# Mutating a minibinder against a HEAT repeat protein

The target is a HEAT repeat domain-containing protein from Methanomassiliicoccales.

Target sequence: MTEHIDDDLQSYFDGLMNDLNEDKDRSDELDELFQWTFLGDAEAKRRASWCVAKMAQNGIQDQRIIDILVPLTECIDPDTRYNVAWGIGEMARIGIGDDRCVNIIMELMCDLDSKVRAKAFWAATMLRDVLGIRDASLSDRIDSSDIQ

Starting binder sequence: MLEKLREVVLLIWRPKDLEEAIERFERIVEMLKEIAEEDPEFAELYLKAAEAVEEQLEEDKEALENGEEDVTIRSSVLVMMARIVEVVKESEQ

Modelled complex:
Amino acid sequence: MTEHIDDDLQSYFDGLMNDLNEDKDRSDELDELFQWTFLGDAEAKRRASWCVAKMAQNGIQDQRIIDILVPLTECIDPDTRYNVAWGIGEMARIGIGDDRCVNIIMELMCDLDSKVRAKAFWAATMLRDVLGIRDASLSDRIDSSDIQ
Amino acid sequence: MLEKLREVVLLIWRPKDLEEAIERFERIVEMLKEIAEEDPEFAELYLKAAEAVEEQLEEDKEALENGEEDVTIRSSVLVMMARIVEVVKESEQ
């Protein structure tokens, strides 16, 4: 479900997302993106989450990305929750994560939306296999999902 | 009320060290308690958020005494503030 946002904000995100698709470092925008995770409407939150997940995918080693994703974990929009799982998994893949990441991903592996669950499973494997987190509940959940 | 909550959100972001984090979180607790007095409709929610921030404060003070330097914001603080902002936005349109 997509909600219309105003033209100035749409232009801001369009430009930022184009830059990120060109692999430009726009971590200068993290302060602004943090504010949109709280103050934005559903579309702004979805775009902000995409931007920080894309930054992680591009290899930006900035732990503030996790701080931006955490408040979006319970967002009603499943595309935003997908971006939370995607961003956490990408951060784990480049060696960055903490205990908050494990708890969030475990919750998202039980999400109502199947795309969110699938991305959370991938993120869980990044936390365990790449970041090297030793958590018995996480490992048990991954192994159970892999069989089923 | 959203403008006051915006000030709280800005205080959460990017303390440079544990000393600044403690100072900011102490201020946030005061602000949430004042907001709860001004907005009785959601007072319980504001006070629960203040409790979450007080737990953050206890951890940061202990970390400072142990010589730690890094600031990590608890997920409970971030998630609770997100809930409050959404509830207030819905009530104010």
């Amino acid at each position: 479900m997509t909600e219309h946002i105003d033209d100035d904000l749409q232009s801001y995100f369009d430009g930022l997302m184009n830059d990120l698709n060109e692999d430009k470092d726009r971590s200068d925008e993290l302060d602004e993106l943090f504010q949109w995770t709280f103050l934005g409407d559903a579309e702004a939150k979805r775009r902000a989450s995409w931007c920080v997940a894309k930054m992680a995918q591009n290899g930006i080693q900035d732990q503030r990305i996790i701080d931006i994703l955490v408040p979006l974990t319970e967002c009603i929009d499943p595309d935003t929750r997908y971006n939370v799982a995607w961003g956490i998994g990408e951060m784990a893949r480049i060696g960055i994560g903490d205990d908050r990441c494990v708890n969030i991903i475990m919750e998202l592996m039980c999400d109502l939306d199947s795309k969110v669950r699938a991305k959370a499973f991938w993120a869980a494997t990044m936390l365990r296999d790449v970041l090297g987190i030793r958590d018995a509940s996480l490992s048990d959940r991954i192994d159970s999902s892999d069989i089923q | 009320m959203l403008e006051k909550l915006r000030e709280v959100v800005l205080l959460i972001w990017r303390p440079k060290d544990l000393e600044e984090a403690i100072e900011r979180f102490e201020r946030i607790v005061e602000m949430l308690k004042e907001i709860a007095e001004e907005d009785p409709e959601f007072a319980e929610l504001y006070l629960k958020a203040a409790e979450a921030v007080e737990e953050q404060l206890e951890e940061d003070k202990e970390a400072l005494e142990n010589g730690e330097e890094d600031v990590t914001i608890r997920s409970s603080v971030l998630v609770m503030m997100a809930r409050i902002v959404e509830v207030v936005k819905e009530s104010e349109q």

Every structure and every effect on binding described here is predicted by computation, not measured.

## Round 1: p.Arg6Lys, p.Arg14Gly and p.Thr72Ile

Together, p.Arg6Lys, p.Arg14Gly and p.Thr72Ile are predicted to stabilize the complex. In the binder's first helix, Lys6 still rests against target Leu39 but lacks arginine's hydrogen bond to target Gln35. In the following loop, Gly14 gives up a salt bridge to target Asp31, while also removing a positive charge from beside target Arg64.

In another loop, Ile72 lies against target Arg100, which threonine only grazed, and binder Ser75 loosens its contact there. Less repulsion and a larger nonpolar side chain may both help, but their contributions cannot be separated. All three mutations are carried forward.

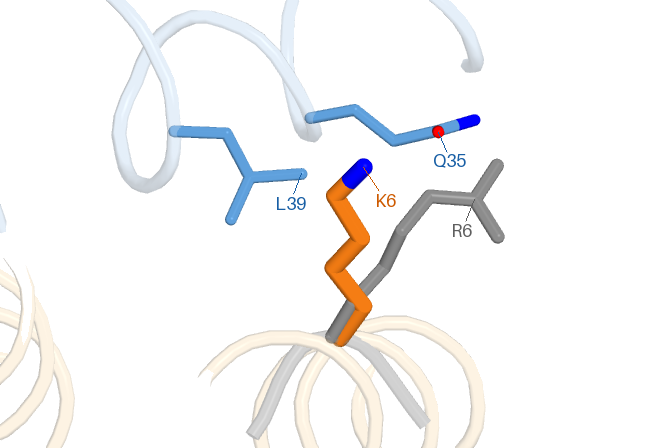
Close-up of p.Arg6Lys, with the old side chain in gray, the new one in orange, and target Gln35 and Leu39 in blue. These views use one predicted model apiece and draw its polar contacts as dashes; a bond that most other predictions lack is treated as absent in the text.

## Round 2: p.Gly14Asp

Added to the best design so far, p.Gly14Asp is expected to enhance affinity. Glycine makes no lasting contact from this loop, whereas aspartate settles against target Arg64 and forms a salt bridge with it. The negatively charged target Asp31 is also close, but the attraction apparently outweighs that repulsion. Asp14 is kept, making this the best design so far.

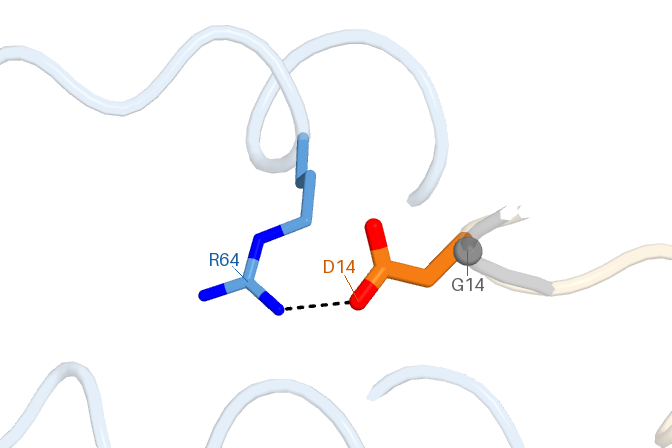
Close-up of p.Gly14Asp with target Arg64.

## Round 3: p.Lys6Ala

With p.Lys6Ala, predicted affinity is about the same. Alanine touches target Leu39 just as lysine does, suggesting that this helix position needs neither a long side chain nor a positive charge. The design keeps Lys6.

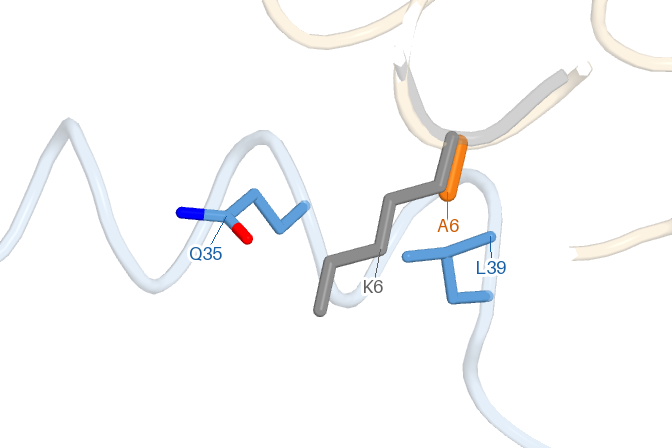
The p.Lys6Ala site beside target Gln35 and Leu39.

## Round 4: p.Asp14Arg

The mutation p.Asp14Arg is predicted to destabilize the complex. Restoring the original arginine recovers the salt bridge to target Asp31, but replaces the one to target Arg64 with a meeting of positive charges. Either residue thus has an attractive and a repulsive neighbor, and the comparison suggests that complementing Arg64 matters more. Asp14 stays.

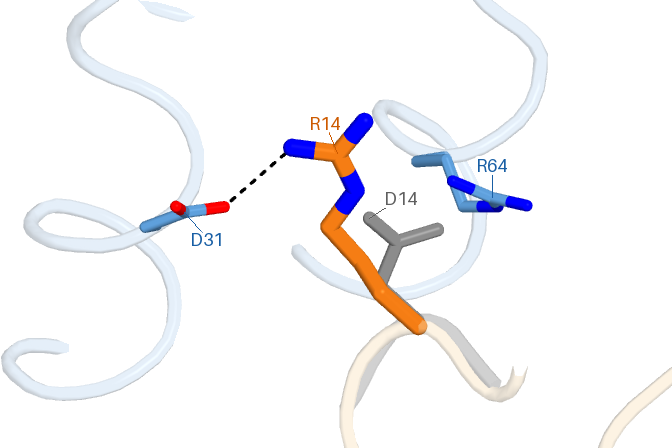
Target Asp31 and Arg64 around p.Asp14Arg.

## Round 5: p.Glu44Asp

The predicted effect of p.Glu44Asp is neutral. This mutation shortens an acidic side chain in the binder's third helix, and neither version engages the target. It is not carried forward.

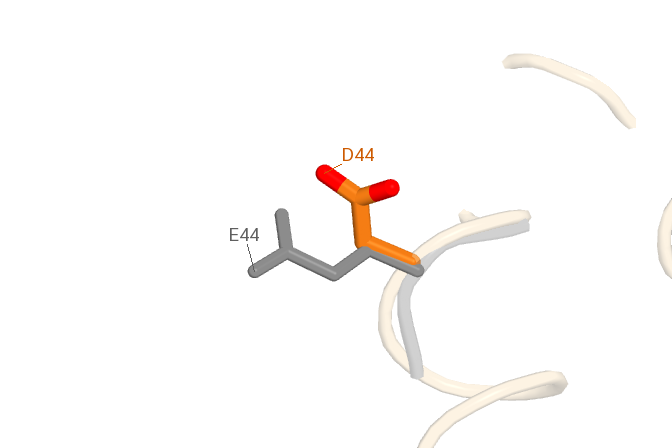
Close-up of p.Glu44Asp, with no target residue near enough to draw.

## Round 6: p.Arg83Val, p.Glu86Arg and p.Gln93Glu

A binder carrying p.Arg83Val, p.Glu86Arg and p.Gln93Glu is far less likely to bind, by the model. In the best design so far, Arg83 and Glu86 in the fourth helix form salt bridges with target Glu74 and Lys45, respectively, while the binder's terminal Gln93 makes no regular contact.

The variant cannot be placed reliably on the target, so its contacts are unknown. Removing the charge at 83 and reversing it at 86 are plausible causes, though neither is tested alone. The set is discarded.

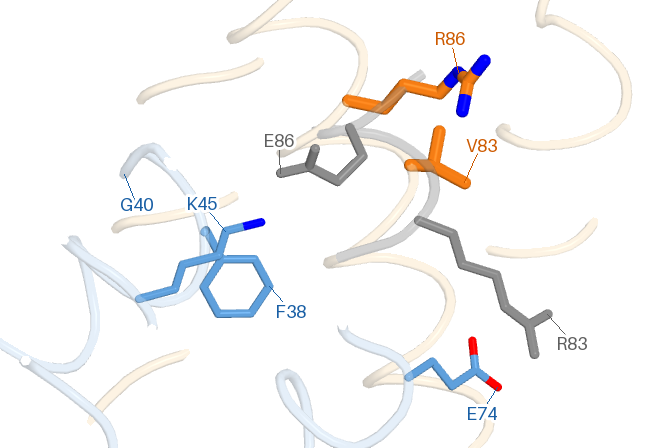
The mutations p.Glu86Arg and p.Arg83Val, laid onto the earlier design's pose, with target Phe38, Gly40, Lys45 and Glu74.

## Round 7: p.Leu10Phe, p.Ile72Asp and p.Arg83Tyr

With p.Leu10Phe, p.Ile72Asp and p.Arg83Tyr, the modelled interface deteriorates sharply. Beforehand, binder Leu10 in the first helix lies against target Gln35, Ile72 against target Arg100, and Arg83 pairs with target Glu74. Afterward, the binder sits differently and none of the new residues holds a contact. Losing the salt bridge may contribute, but the shift cannot be assigned to one mutation. None is retained.

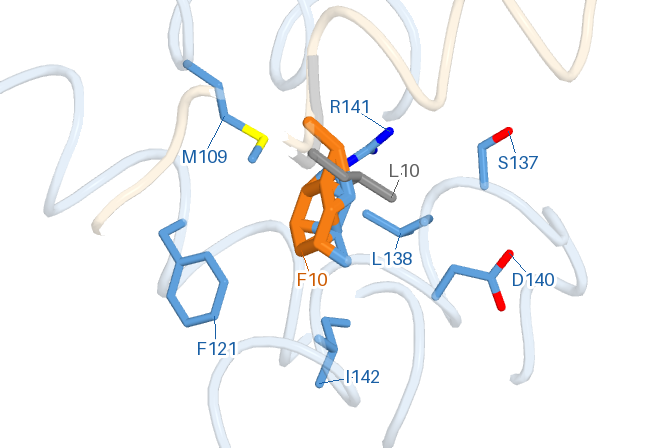
The p.Leu10Phe site, with the old binder laid onto the new pose and target residues including Met109, Phe121, Leu138 and Arg141.

## Round 8: p.Lys6Met, p.Asp14Trp and p.Ile73Glu

Combining p.Lys6Met, p.Asp14Trp and p.Ile73Glu is expected to reduce affinity greatly. Met6 reaches target Gln35 and Phe38 as well as Leu39. However, Trp14 trades the salt bridge with target Arg64 for contact with target Gln63, and loop residue 73 loses its backbone hydrogen bond to target Arg100.

Unchanged binder residues also lose contacts: Trp13 with target Leu30, Ile72 with target Arg100, and Leu78 with target Pro71. The extra packing at position 6 evidently cannot offset the wider loosening, and the variant is dropped.

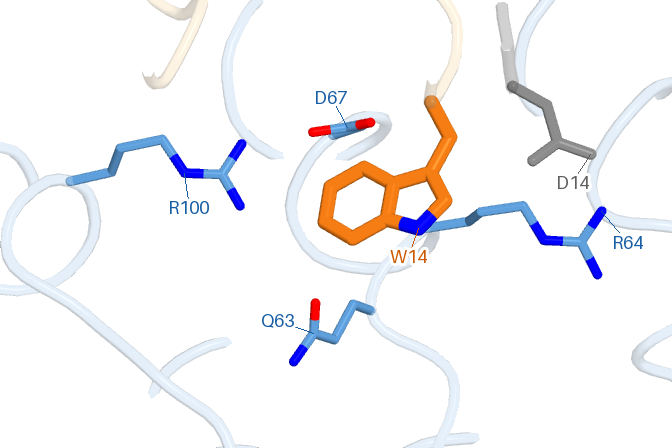
Close-up of p.Asp14Trp with target Gln63, Arg64, Asp67 and Arg100.

## Round 9: p.Val79Ile

The mutation p.Val79Ile leaves the predicted stability of the complex essentially unchanged. In the fourth helix, the larger isoleucine keeps valine's contact with target Glu74 and adds target Val70, while binder Ser75 settles against target Arg100. These additions bring no clear computed benefit, so Val79 remains.

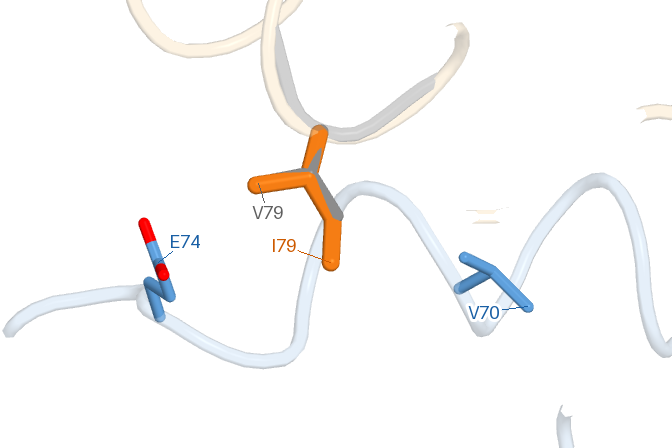
The p.Val79Ile site beside target Val70 and Glu74.

## Round 10: p.Leu10Asn

After p.Leu10Asn, the design is about as likely to bind, by the model. Leucine leans on target Gln35, whereas asparagine forms a hydrogen bond with it. Glutamine offers both methylene groups and a polar amide, which may let one interaction substitute for the other. Leu10 is retained.

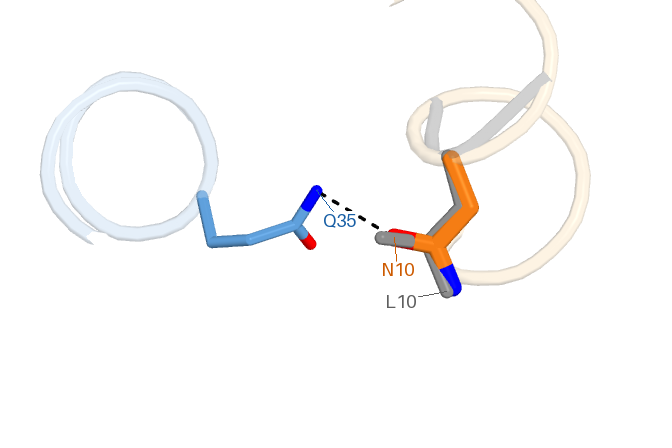
Close-up of p.Leu10Asn with target Gln35.

## Round 11: p.Glu20Asp

No clear change in affinity is expected from p.Glu20Asp. The position lies in the binder's second helix, where both acidic side chains stay out of the interface. The best design so far keeps Glu20.

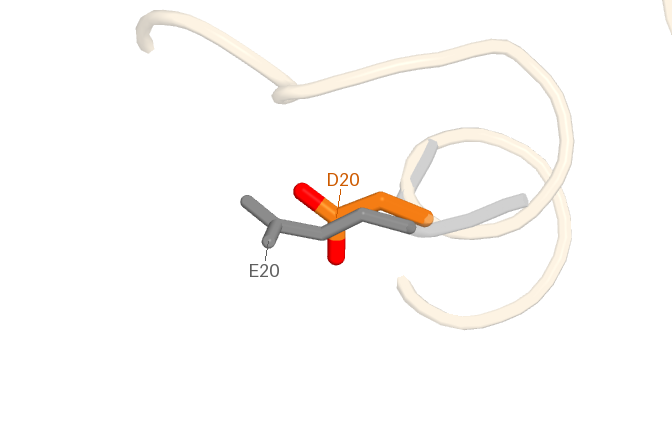
The p.Glu20Asp site, with no target residue within drawing distance.

## Round 12: p.Leu10Phe, p.Ser75Thr and p.Arg83Lys

The joint predicted effect of p.Leu10Phe, p.Ser75Thr and p.Arg83Lys is neutral. Phe10 only brushes target Gln35, where leucine sat more snugly. In the fourth helix, Thr75 firms up serine's marginal contact with target Val70, and Lys83 preserves the salt bridge to target Glu74.

Phe10 is tolerated in this company, so it is unlikely to explain round 7 alone. The result also fits the idea that position 83 benefits from a positive charge, whichever residue supplies it. The mutations are not adopted.

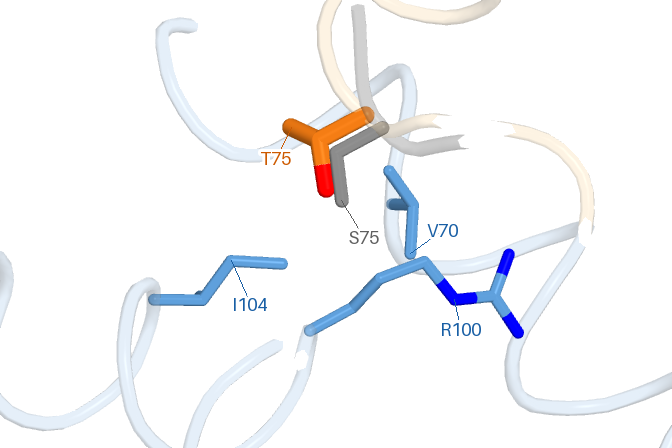
Target Val70, Arg100 and Ile104 around p.Ser75Thr.

## Round 13: p.Trp13Glu, p.Arg74Asp and p.Met81Tyr

The combination of p.Trp13Glu, p.Arg74Asp and p.Met81Tyr is predicted to destabilize the complex severely. Before the change, loop residue Trp13 nestles among target Leu30, Asp31, Phe34, Arg64 and Ile68 and makes a hydrogen bond to Asp31. Met81 in the fourth helix meets target Phe38, while loop residue Arg74 hardly reaches target Arg100.

No dependable arrangement emerges for the variant. Putting a small acid in place of a broad aromatic ring, beside nonpolar residues and another acid, is a likely cause, but the other mutations may share responsibility. All are set aside.

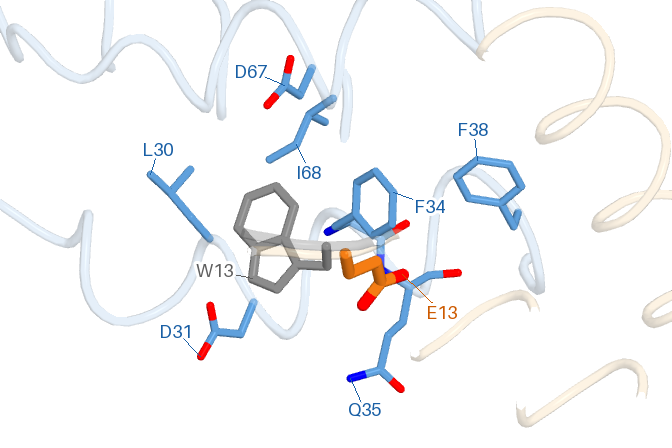
The mutation p.Trp13Glu, laid onto the earlier design's pose, with target residues including Leu30, Asp31, Phe34 and Ile68.

## Round 14: p.Ile12Leu

With p.Ile12Leu, the modelled interface is neither better nor worse overall. At the end of the first helix, leucine rests against target Phe34, which isoleucine only skims in the best design so far. Either hydrophobic shape seems acceptable, and Ile12 stays.

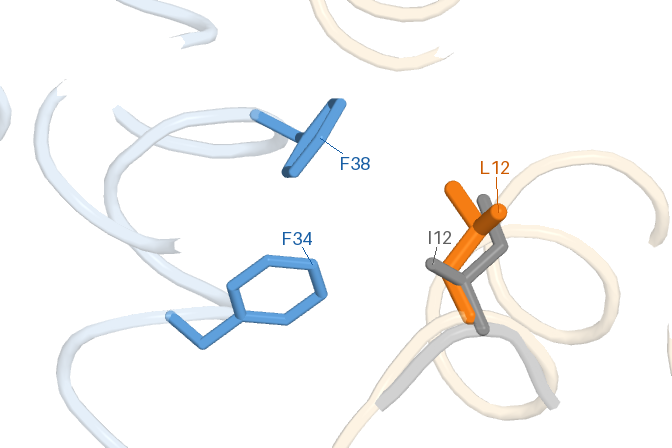
Close-up of p.Ile12Leu with target Phe34 and Phe38.

## Round 15: p.Leu78Pro

The predicted effect of p.Leu78Pro is strongly negative. From the fourth helix, leucine spans target Phe34, Val70 and Pro71. Proline keeps the latter two but misses Phe34, and binder Ile73 loses its backbone hydrogen bond to target Arg100. Proline is compact and lacks the backbone NH used in helical hydrogen bonds, so it may both weaken hydrophobic packing and distort the nearby backbone. Leu78 is kept.

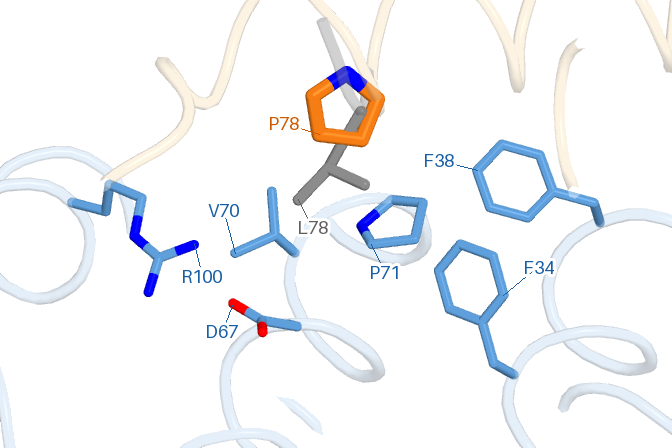
The p.Leu78Pro site with target residues including Phe34, Val70, Pro71 and Arg100.

## Round 16: p.Lys6Arg, p.Asp14Gly and p.Asp60Met

Together, p.Lys6Arg, p.Asp14Gly and p.Asp60Met are expected to reduce affinity by a wide margin. Arg6 regains its hydrogen bond to target Gln35 and still touches target Leu39, but Gly14 forfeits the salt bridge to target Arg64. Position 60, in the third helix, is outside the interface either way.

Round 2 suggests that losing Asp14 accounts for part of the decline, although the contacts do not explain its full size. The set is rejected.

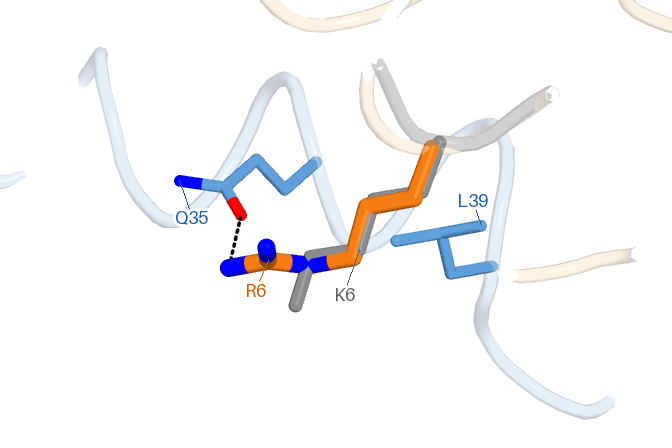
Close-up of p.Lys6Arg with target Gln35 and Leu39.

## Round 17: p.Glu51Lys

Predicted binding holds steady with p.Glu51Lys. This charge reversal lies in the third helix, where neither residue has a partner on the target, which probably explains why it matters so little. Glu51 remains.

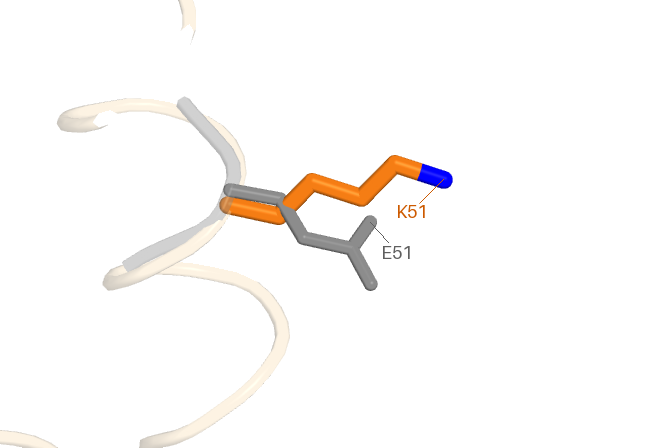
Close-up of p.Glu51Lys, with no target residue close enough to show.

## Round 18: p.Ile72Val, p.Ile73Arg and p.Arg83Leu

With p.Ile72Val, p.Ile73Arg and p.Arg83Leu, the design is much less likely to bind, by the model. The mutations affect both loop residues that hold target Arg100, Ile72 by packing and Ile73 by a backbone hydrogen bond, along with the salt-bridge partner of target Glu74.

The variant's placement is too uncertain to read contacts from. Arg73 might repel target Arg100, and Leu83 cannot form a salt bridge, but neither explanation is isolated. The mutations are discarded.

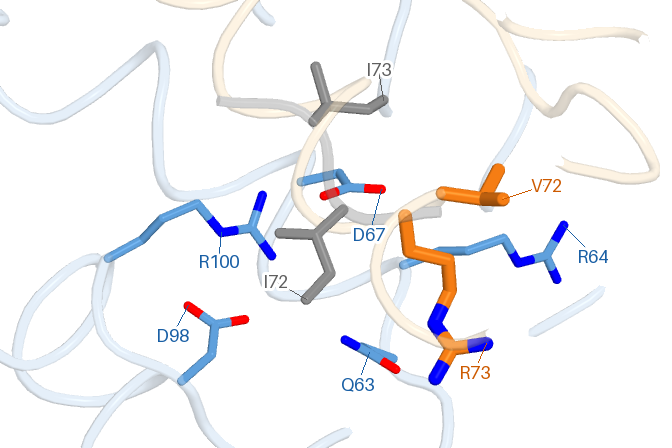
The mutations p.Ile73Arg and p.Ile72Val, laid onto the earlier design's pose, with target Gln63, Arg64, Asp67, Asp98 and Arg100.

## The final design

The best design overall comes from round 2 and differs from the start by p.Arg6Lys, p.Arg14Asp and p.Thr72Ile. By the model, it is far more likely to bind than the starting design, and its interface is predicted with confidence.

Final binder sequence: MLEKLKEVVLLIWDPKDLEEAIERFERIVEMLKEIAEEDPEFAELYLKAAEAVEEQLEEDKEALENGEEDVIIRSSVLVMMARIVEVVKESEQ

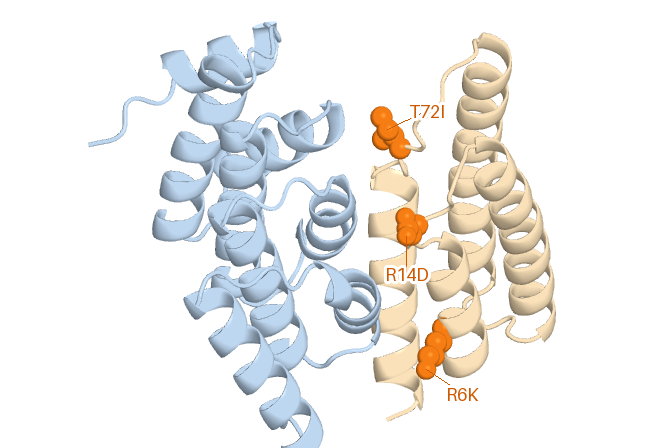
The whole final complex, with the target in pale blue, the binder in pale orange, and side chains that differ from the start as orange spheres.

## What this target wants from a binder

The predictions favor a hydrophobic center around target Phe34 and Phe38, covered by binder Val9, Trp13, Leu78, Met81, Ala82 and Val85. A large aromatic residue at 13 and a helix-compatible aliphatic residue at 78 appear especially valuable, though only position 78 is tested alone.

Around that center, they favor complementary charges. The clearest case is aspartate at binder position 14, facing target Arg64, which outperforms both glycine and arginine. Combined mutations also point to arginine or lysine at 83 for target Glu74, an acid at 86 for target Lys45, and keeping binder Ile72 and Ile73 against target Arg100.

Binder positions 6, 10, 12 and 79 accept some variation, but extra contacts there bring no clear predicted gain, nor do the single mutations away from the interface. The predictions argue against proline at 78 and against giving up Asp14. More tentatively, they discourage an acid at 13, charged residues at 72 or 73, an uncharged residue at 83, and a positive charge at 86.